Target, Ribonuclease H from Pseudomonadota: MRYTIYTDGACSGNPGPGGWGAVIFDENNKQNNISGKARETTNNRMELTAPIMALKKINPKSEIVIFTDSTYVKNGITEWIKKWEKNGWKNANKKAVKNKDLWIKLDNLCKDNRIIWKWVKGHSNNKYNNLADKLATQAI
Starting minibinder: QIVLDIKPSDTPEEKKQIAREAMEMGLDDIETAIFEVKDEGNPSKEKIEELQRFIDETLADIERIREKYLQ

The predicted pose of the binder on its target:
Amino acid sequence: MRYTIYTDGACSGNPGPGGWGAVIFDENNKQNNISGKARETTNNRMELTAPIMALKKINPKSEIVIFTDSTYVKNGITEWIKKWEKNGWKNANKKAVKNKDLWIKLDNLCKDNRIIWKWVKGHSNNKYNNLADKLATQAI
Amino acid sequence: QIVLDIKPSDTPEEKKQIAREAMEMGLDDIETAIFEVKDEGNPSKEKIEELQRFIDETLADIERIREKYLQ
């Protein structure tokens, strides 16, 4: 199975009410939009929740391209997760890393699939990233 | 404050490796703290000052560890 996924998170405070959105295309280009809200959250938590919820919606062991404009997600996926897996998800003070619950969920879902991450600039002209942003903000 | 899990039974090379890994984690903590402050969108002056203090203290810890175990 092949999927193309666009994700975004939004939060009206920090902490505060937030939303997440995802636009999912299957290999036949059938579009499925999903979204959700959280009463007390942060933007980074919503940026993590969007790809988690999208990956849970689709068939396991898929090939996936995921778009996000979150540099927080980018740095976690490309740099931090490898170290955190090895050290038990601890920071230098030996306390749990922030958002450990969501990072572990995302890491496990990434291991179940072949994922290519596409990092887009915020406020880009990408039509489906803008739709994912709209889904996230309207869910608040 | 960086925590070193160094035991008396560790060899000198094991102590050095533990120190290197702890210093690297300290640098990662600085980076994640910056992202957490950016996440607020409109951080207060107090929050920015707290971040600056954290960076300075963490860099000082890294230097003390380097001097003690890697020099």
């Amino acid at each position: 199975m092949r999927y193309t996924i666009y994700t975004d998170g939004a939060c009206s405070g920090n902490p505060g009410p937030g939303g997440w959105g995802a636009v999912i295309f299957d290999e036949n280009n059938k579009q499925n939009n999903i979204s959700g809200k959280a009463r007390e959250t942060t933007n980074n938590r919503m940026e993590l929740t969007a790809p988690i919820m999208a990956l849970k919606k689709i068939n396991p062991k898929s090939e996936i391209v995921i778009f996000t404009d979150s540099t927080y997600v980018k740095n976690g996926i490309t740099e931090w997760i490898k170290k955190w897996e090895k050290n038990g998800w601890k920071n230098a003070n030996k306390k749990a890393v922030k958002n450990k619950d969501l990072w572990i969920k995302l890491d496990n879902l990434c291991k179940d699939n072949r994922i290519i991450w596409k990092w887009v600039k915020g406020h880009s002209n990408n039509k489906y990233n803008n739709l994912a942003d709209k889904l996230a903000t309207q869910a608040i | 404050q960086i925590v070193l899990d160094i035991k008396p039974s560790d060899t000198p090379e094991e102590k050095k490796q533990i120190a290197r890994e702890a210093m690297e984690m300290g640098l990662d903590d600085i980076e994640t703290a910056i992202f957490e402050v950016k996440d607020e969108g409109n951080p207060s002056k107090e929050k920015i000052e707290e971040l600056q203090r954290f960076i300075d203290e963490t860099l000082a810890d890294i230097e003390r560890i380097r001097e003690k175990y890697l020099q």

No laboratory measurements lie behind this page; the structures and the binding effects are all computational predictions.

## Mutant 1: positions 28 and 41

Q: What happens when the starting design takes two replacements, D28→Y in the first helix and G41→Q in the loop after it?

A: The mutant is a better predicted binder, and both replacements are carried forward. D28 lies against the target's K83 and forms a salt bridge with it. Y28 gives up that charge pair but rests against E79, W80 and K83. Q41 grazes the target's G13 and N14, where G41 has no steady contact. Nearby, the binder's T32 also reaches W84, while Q1 loses a backbone hydrogen bond to N93. A likely reason is that an aromatic ring suits the surface around W80, though the two replacements are not tested apart.

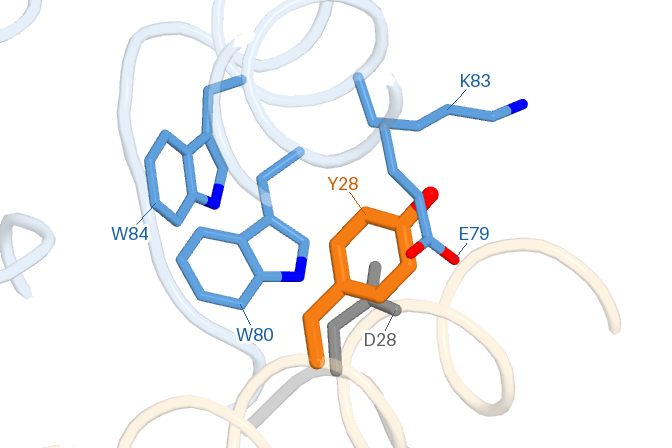
D28→Y in close-up, with the old side chain in gray, the new one in orange and the target's E79, W80, K83 and W84 in blue. The close-ups each come from a single predicted structure, whose polar contacts are dashed; the text counts only contacts that most of the models share.

## Mutant 2: positions 29 and 31

Q: Next come D29→G and E31→S, both in the first helix. How does the pair fare against the incumbent?

A: Predicted binding is far weaker, so the incumbent stays. In the incumbent, D29 sits against the target's N91 and A92 and its side chain hydrogen-bonds to the backbone of A92. E31 lies along W80 and hydrogen-bonds to it, despite having the like-charged E79 close by. For the mutant, the model finds no placement it can trust, so there are no new contacts to compare. Glycine has no side chain and serine only a short one, so both probably give up reach; which loss matters more is unknown.

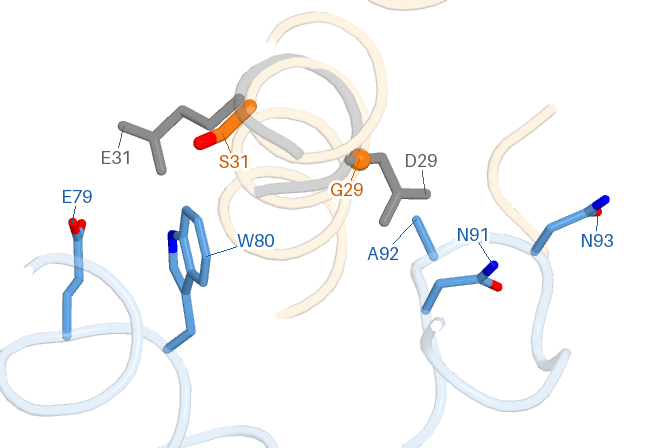
D29→G and E31→S, with the mutant laid onto the earlier design's pose and the target's E79, W80, N91, A92 and N93 shown.

## Mutant 3: positions 10, 36 and 54

Q: Three replacements arrive together: D10→K in a loop, E36→D in the first helix and F54→I in the second. What is the result?

A: This mutant is a better predicted binder than the incumbent and takes its place, with all three replacements kept. Positions 10 and 54 have no steady target contact before or after. E36 only lies against the target's K98; D36 does so too, adds a salt bridge with K98, and its backbone hydrogen-bonds to N14. K38 of the binder gains a hydrogen bond to T71. There are costs: D5 loses its salt bridge with K94, and D39 loses hydrogen bonds to N14 and to the backbone of N44. The new charge pair at K98 may help, but the gain belongs to the trio.

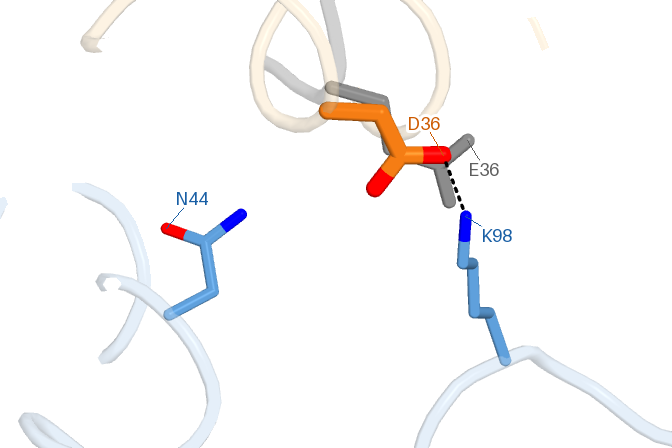
E36→D beside the target's N44 and K98.

## Mutant 4: position 32

Q: What does the single replacement T32→L, in the first helix, do?

A: Predicted binding is stronger, and L32 joins the incumbent. Both side chains rest against the same two target residues, W80 and W84. Leucine is larger and wholly nonpolar, which probably suits two tryptophans better than threonine does. Around it, Y28 gains a hydrogen bond to E79, while D29 loses its contact with N91 and K38 its hydrogen bond to T71. D39 also ends up near the target's E47, which has the same charge. As the only replacement, T32→L can take the credit.

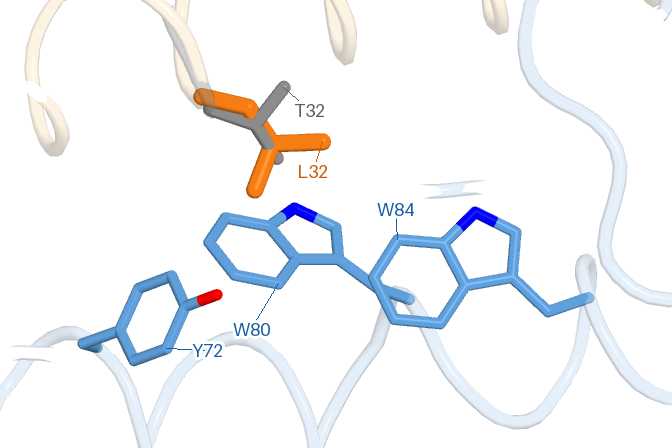
T32→L beside the target's Y72, W80 and W84.

## Mutant 5: position 35

Q: F35→H swaps one ring for another in the first helix. Does the incumbent hold?

A: It does, because the mutant is a far poorer predicted binder. F35 and H35 both lie against the target's T71, Y72 and W80. Histidine even adds a hydrogen bond to N75, but the backbone hydrogen bond from position 35 to N44 disappears, as does one from E40 to N14. Histidine is smaller and more polar than phenylalanine, so it is probably a weaker partner for this largely aromatic surface, and the new hydrogen bond does not make up for that.

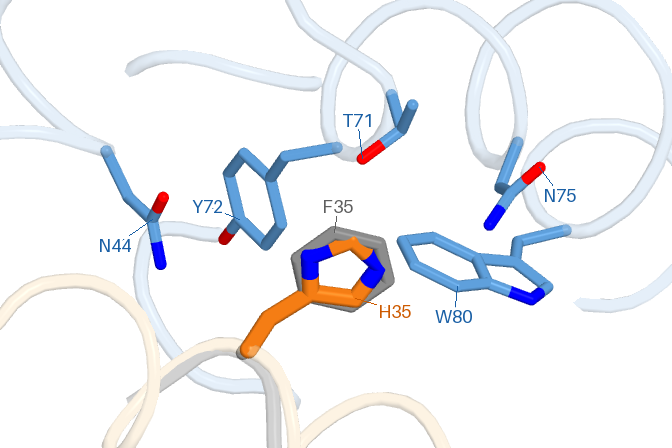
F35→H beside the target's N44, T71, Y72, N75 and W80.

## Mutant 6: positions 25 and 38

Q: How does the incumbent compare with a mutant carrying M25→L and K38→H, both in the first helix?

A: The mutant is a poorer predicted binder, and neither replacement is kept. M25 and L25 both rest against the target's A92. K38 only brushes T71, and H38 loses even that. Elsewhere, the backbone hydrogen bond from F35 to N44 and the one from E40 to N14 are gone. These losses fit the weaker prediction, but the contacts do not show which replacement is behind them.

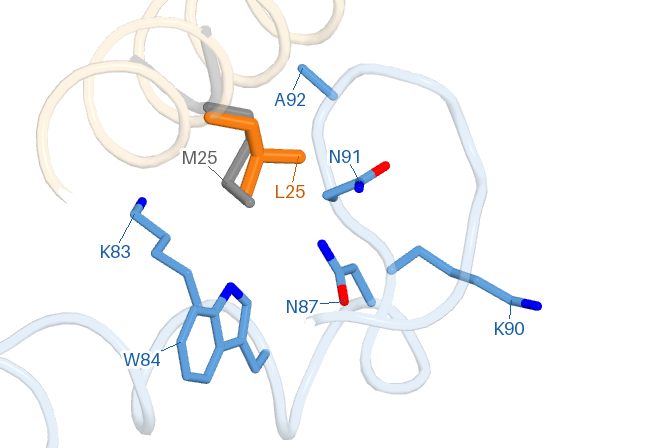
M25→L, with the target's K83, W84, N87, K90, N91 and A92.

## Mutant 7: positions 37 and 38

Q: And if the neighbours V37→T and K38→E change together, near the end of the first helix?

A: Predicted binding is far weaker, and the incumbent remains. V37 and K38 make only faint contact, with the target's N14 and T71 respectively, and their replacements make none. F35 again loses its backbone hydrogen bond to N44. Yet D39 gains contact with N44 and side-chain hydrogen bonds to the backbone of N43 and N44. The contacts do not account for so large a drop, and the two replacements cannot be separated.

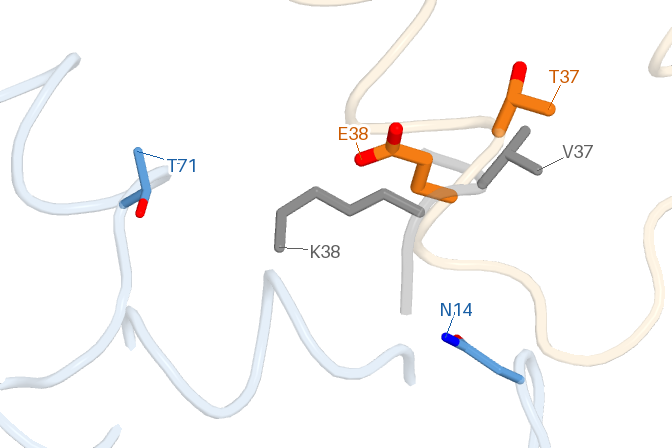
V37→T and K38→E beside the target's N14 and T71.

## Mutant 8: positions 3, 24 and 38

Q: What follows from V3→Q in the opening loop, joined by E24→K and K38→I in the first helix?

A: A far poorer predicted binder follows, and all three are dropped. Position 3 hardly changes: valine and glutamine both pair backbone to backbone with the target's A92 and sit against N93 and K94. At position 24, glutamate's salt bridge with K83 is lost, since lysine carries the same positive charge as K83 and merely skims it. I38 loses the slight touch on T71. Backbone hydrogen bonds from F35 to N44 and from D36 to N14 also go. The lost charge pair may contribute, but the trio hides its share.

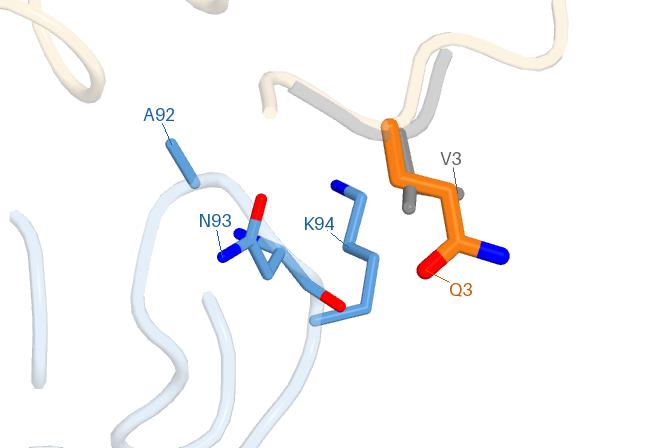
V3→Q beside the target's A92, N93 and K94.

## Mutant 9: positions 1, 28 and 35

Q: Q1→T at the very start of the chain comes with Y28→S and F35→L in the first helix. Where does this leave predicted binding?

A: It is far weaker than the incumbent's, so nothing is carried forward. Q1 and T1 touch the target's A92 and N93 equally lightly. Y28 lies against E79, W80 and K83 and hydrogen-bonds to E79; S28 scarcely reaches any of them. L35 keeps phenylalanine's contacts with T71, Y72 and W80, but the backbone hydrogen bond to N44 is lost. M25 and L32 pick up extra contacts that do not rescue the mutant. Losing two aromatic rings beside W80 is a plausible cause, though the shares of 28 and 35 are not resolved.

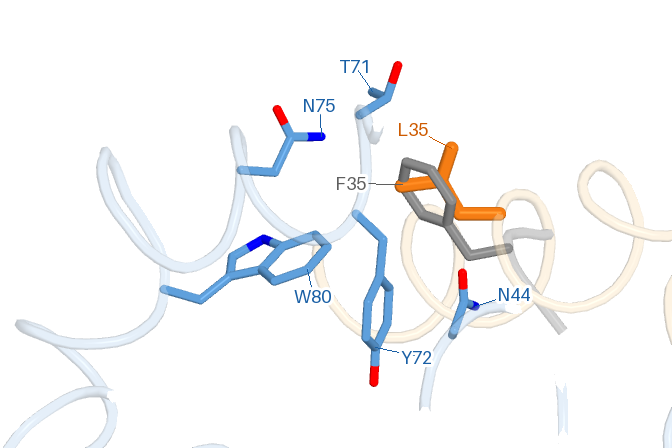
F35→L beside the target's N44, T71, Y72, N75 and W80.

## Mutant 10: position 36

Q: D36→T is tried alone in the first helix. Is the aspartate needed?

A: The prediction says so: the mutant is a far poorer predicted binder, and D36 stays. In the incumbent, D36 lies against the target's K98, forms a salt bridge with it, and hydrogen-bonds to N14 through its backbone. With T36 no dependable pose emerges, so the new contacts are unknown. Threonine has no charge to offer K98, which is the likeliest reason.

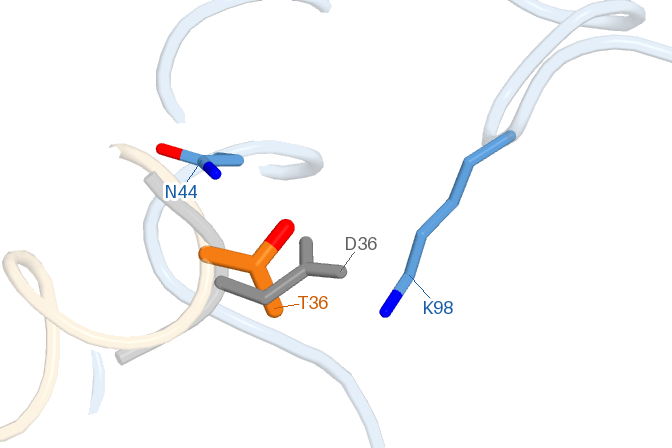
D36→T beside the target's N44 and K98.

## Mutant 11: positions 31 and 32

Q: Now E31→Q and L32→Y, side by side in the first helix. Does the pair improve on the incumbent?

A: No, its predicted binding is far weaker. Q31 keeps its place on W80 and a hydrogen bond to it, but loses the one to N75. Y32 touches more of the target than L32 did, adding N91 and V97 to W80 and W84, plus a hydrogen bond to the backbone of K98. The whole pose shifts, however, and V3 loses its contacts with A92, N93 and K94. Tyrosine's extra bulk may force that shift, but the contacts alone do not explain the size of the fall.

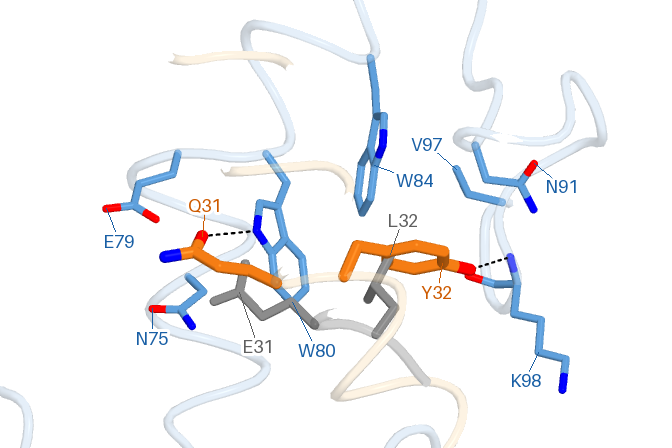
E31→Q and L32→Y, with the target's N75, E79, W80, W84, N91, V97 and K98.

## Mutant 12: positions 24 and 25

Q: E24→R and M25→F replace two neighbours in the first helix. What becomes of the incumbent?

A: It is replaced, as this mutant is a better predicted binder; R24 and F25 are both carried forward. E24 has a salt bridge with the target's K83, while R24 has no steady contact. M25 rests on A92; F25 lies against K83 and K86 instead. The pose shifts again and V3 loses its contacts, but here E21 gains a salt bridge with K86, D29 gains one with K83, and L32 reaches V97. These new charge pairs probably offset the one lost at 24. The two replacements share the credit.

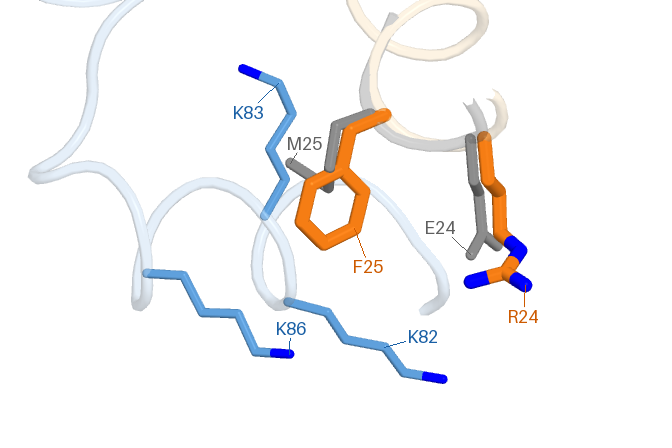
E24→R and M25→F, with the old binder laid onto the new pose and the target's K82, K83 and K86 shown.

## Mutant 13: position 32

Q: What if the leucine at 32 is trimmed by the replacement L32→V?

A: Predicted binding is about the same, so the incumbent keeps L32. Valine still rests against the target's W80 and W84 but no longer reaches V97. Both side chains are nonpolar, which may be why the smaller one costs so little.

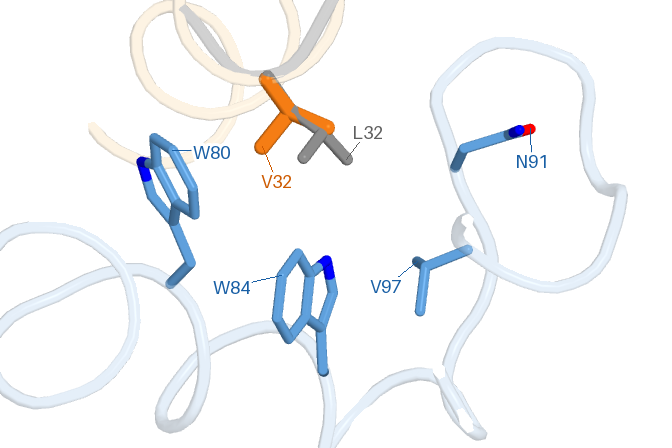
L32→V beside the target's W80, W84, N91 and V97.

## Mutant 14: position 39

Q: D39→T sits near the end of the first helix. How does it compare?

A: It is a far poorer predicted binder, and D39 stays. The aspartate contacts T42 and N44, hydrogen-bonds to N14, T42 and N44, and also bonds to the backbone of N43 and N44. The model offers no trustworthy pose for T39. Threonine is uncharged and can form fewer hydrogen bonds, so it probably cannot replace this network.

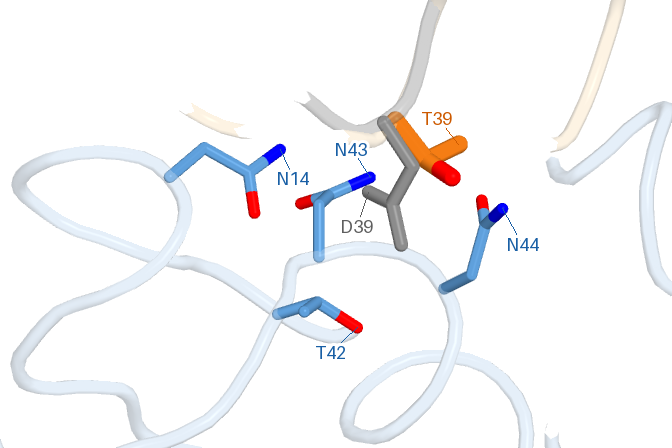
D39→T, with the mutant laid onto the earlier design's pose and the target's N14, T42, N43 and N44 shown.

## Mutant 15: positions 29 and 31

Q: D29→E keeps a negative charge, while E31→R reverses one. What does the pair do?

A: It makes predicted binding far weaker, and neither is kept. D29 has a salt bridge with the target's K83 and rests on A92; E31 lies along W80 and hydrogen-bonds to it. The mutant's pose is too uncertain to read. Arginine's opposite charge should suit nearby E79, yet that does not save the pair, and the contacts cannot say which replacement does the harm.

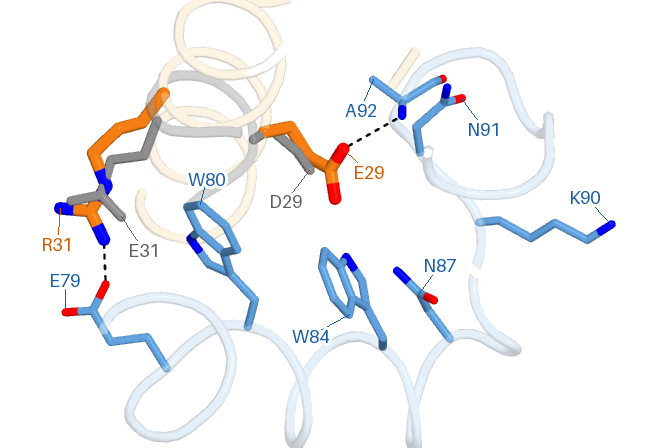
D29→E and E31→R, with the target's E79, W80, W84, N87, K90, N91 and A92.

## Mutant 16: position 29

Q: Can an aromatic ring serve at position 29, through D29→Y alone?

A: Not according to the prediction, which makes this a far poorer binder than the incumbent. D29's salt bridge with K83 needs a negative charge that tyrosine lacks, and its greater bulk may also fit badly against A92. Again no reliable pose is available to check this.

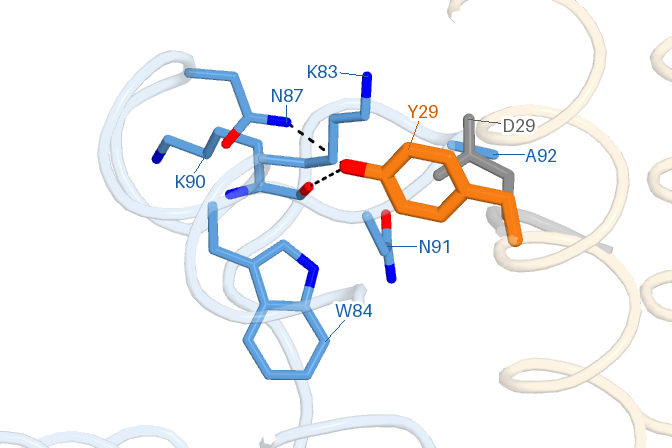
D29→Y beside the target's K83, W84, N87, K90, N91 and A92.

## The final design

Q: Which design stands at the end?

A: The mutant with R24 and F25 is the overall best, a far better predicted binder than the starting design. It also carries K10, Y28, L32, D36, Q41 and I54.

Final design: QIVLDIKPSKTPEEKKQIAREAMRFGLYDIELAIFDVKDEQNPSKEKIEELQRIIDETLADIERIREKYLQ

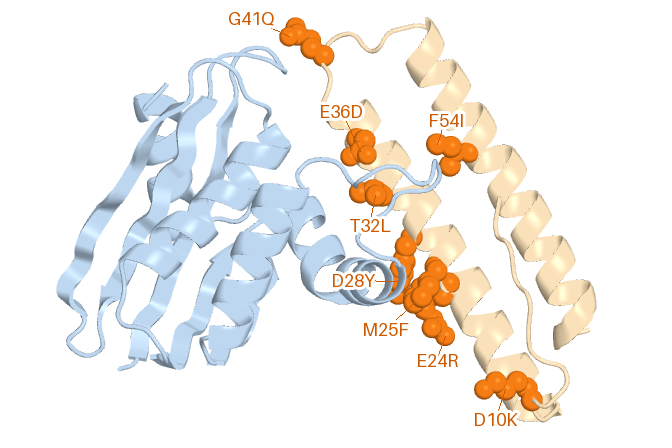
The whole final complex, with the target in pale blue, the binder in pale orange and the side chains that differ from the start as orange spheres.

## What this target wants

Q: What do the predictions favor in a binder for this site?

A: They favor a first helix that sets nonpolar and aromatic side chains against the target's W80 and its neighbours. F35 is the clearest case: histidine alone is far worse, and leucine fails in company. At 32, leucine beats threonine and valine does about as well, so a modest nonpolar side chain is enough; tyrosine fails there, though alongside E31→Q. Tyrosine at 28 and phenylalanine at 25 both arrive in winning pairs, so their own shares are less certain.

Acids matter just as much. D29 faces K83, D36 sits by K98, and D39 bonds with N14, T42, N43 and N44; each has a single uncharged replacement that is far worse. Glutamate at 31 is best kept, since serine, glutamine and arginine all fail there, though always with a partner. Position 24 is more forgiving: lysine appears in a losing trio, arginine in a winning pair.

What to avoid, then, is removing those acids, making position 35 polar, or judging a replacement by its number of contacts. It also seems prudent to leave K38 alone, as all three mutants that change it lose, though never by that change alone.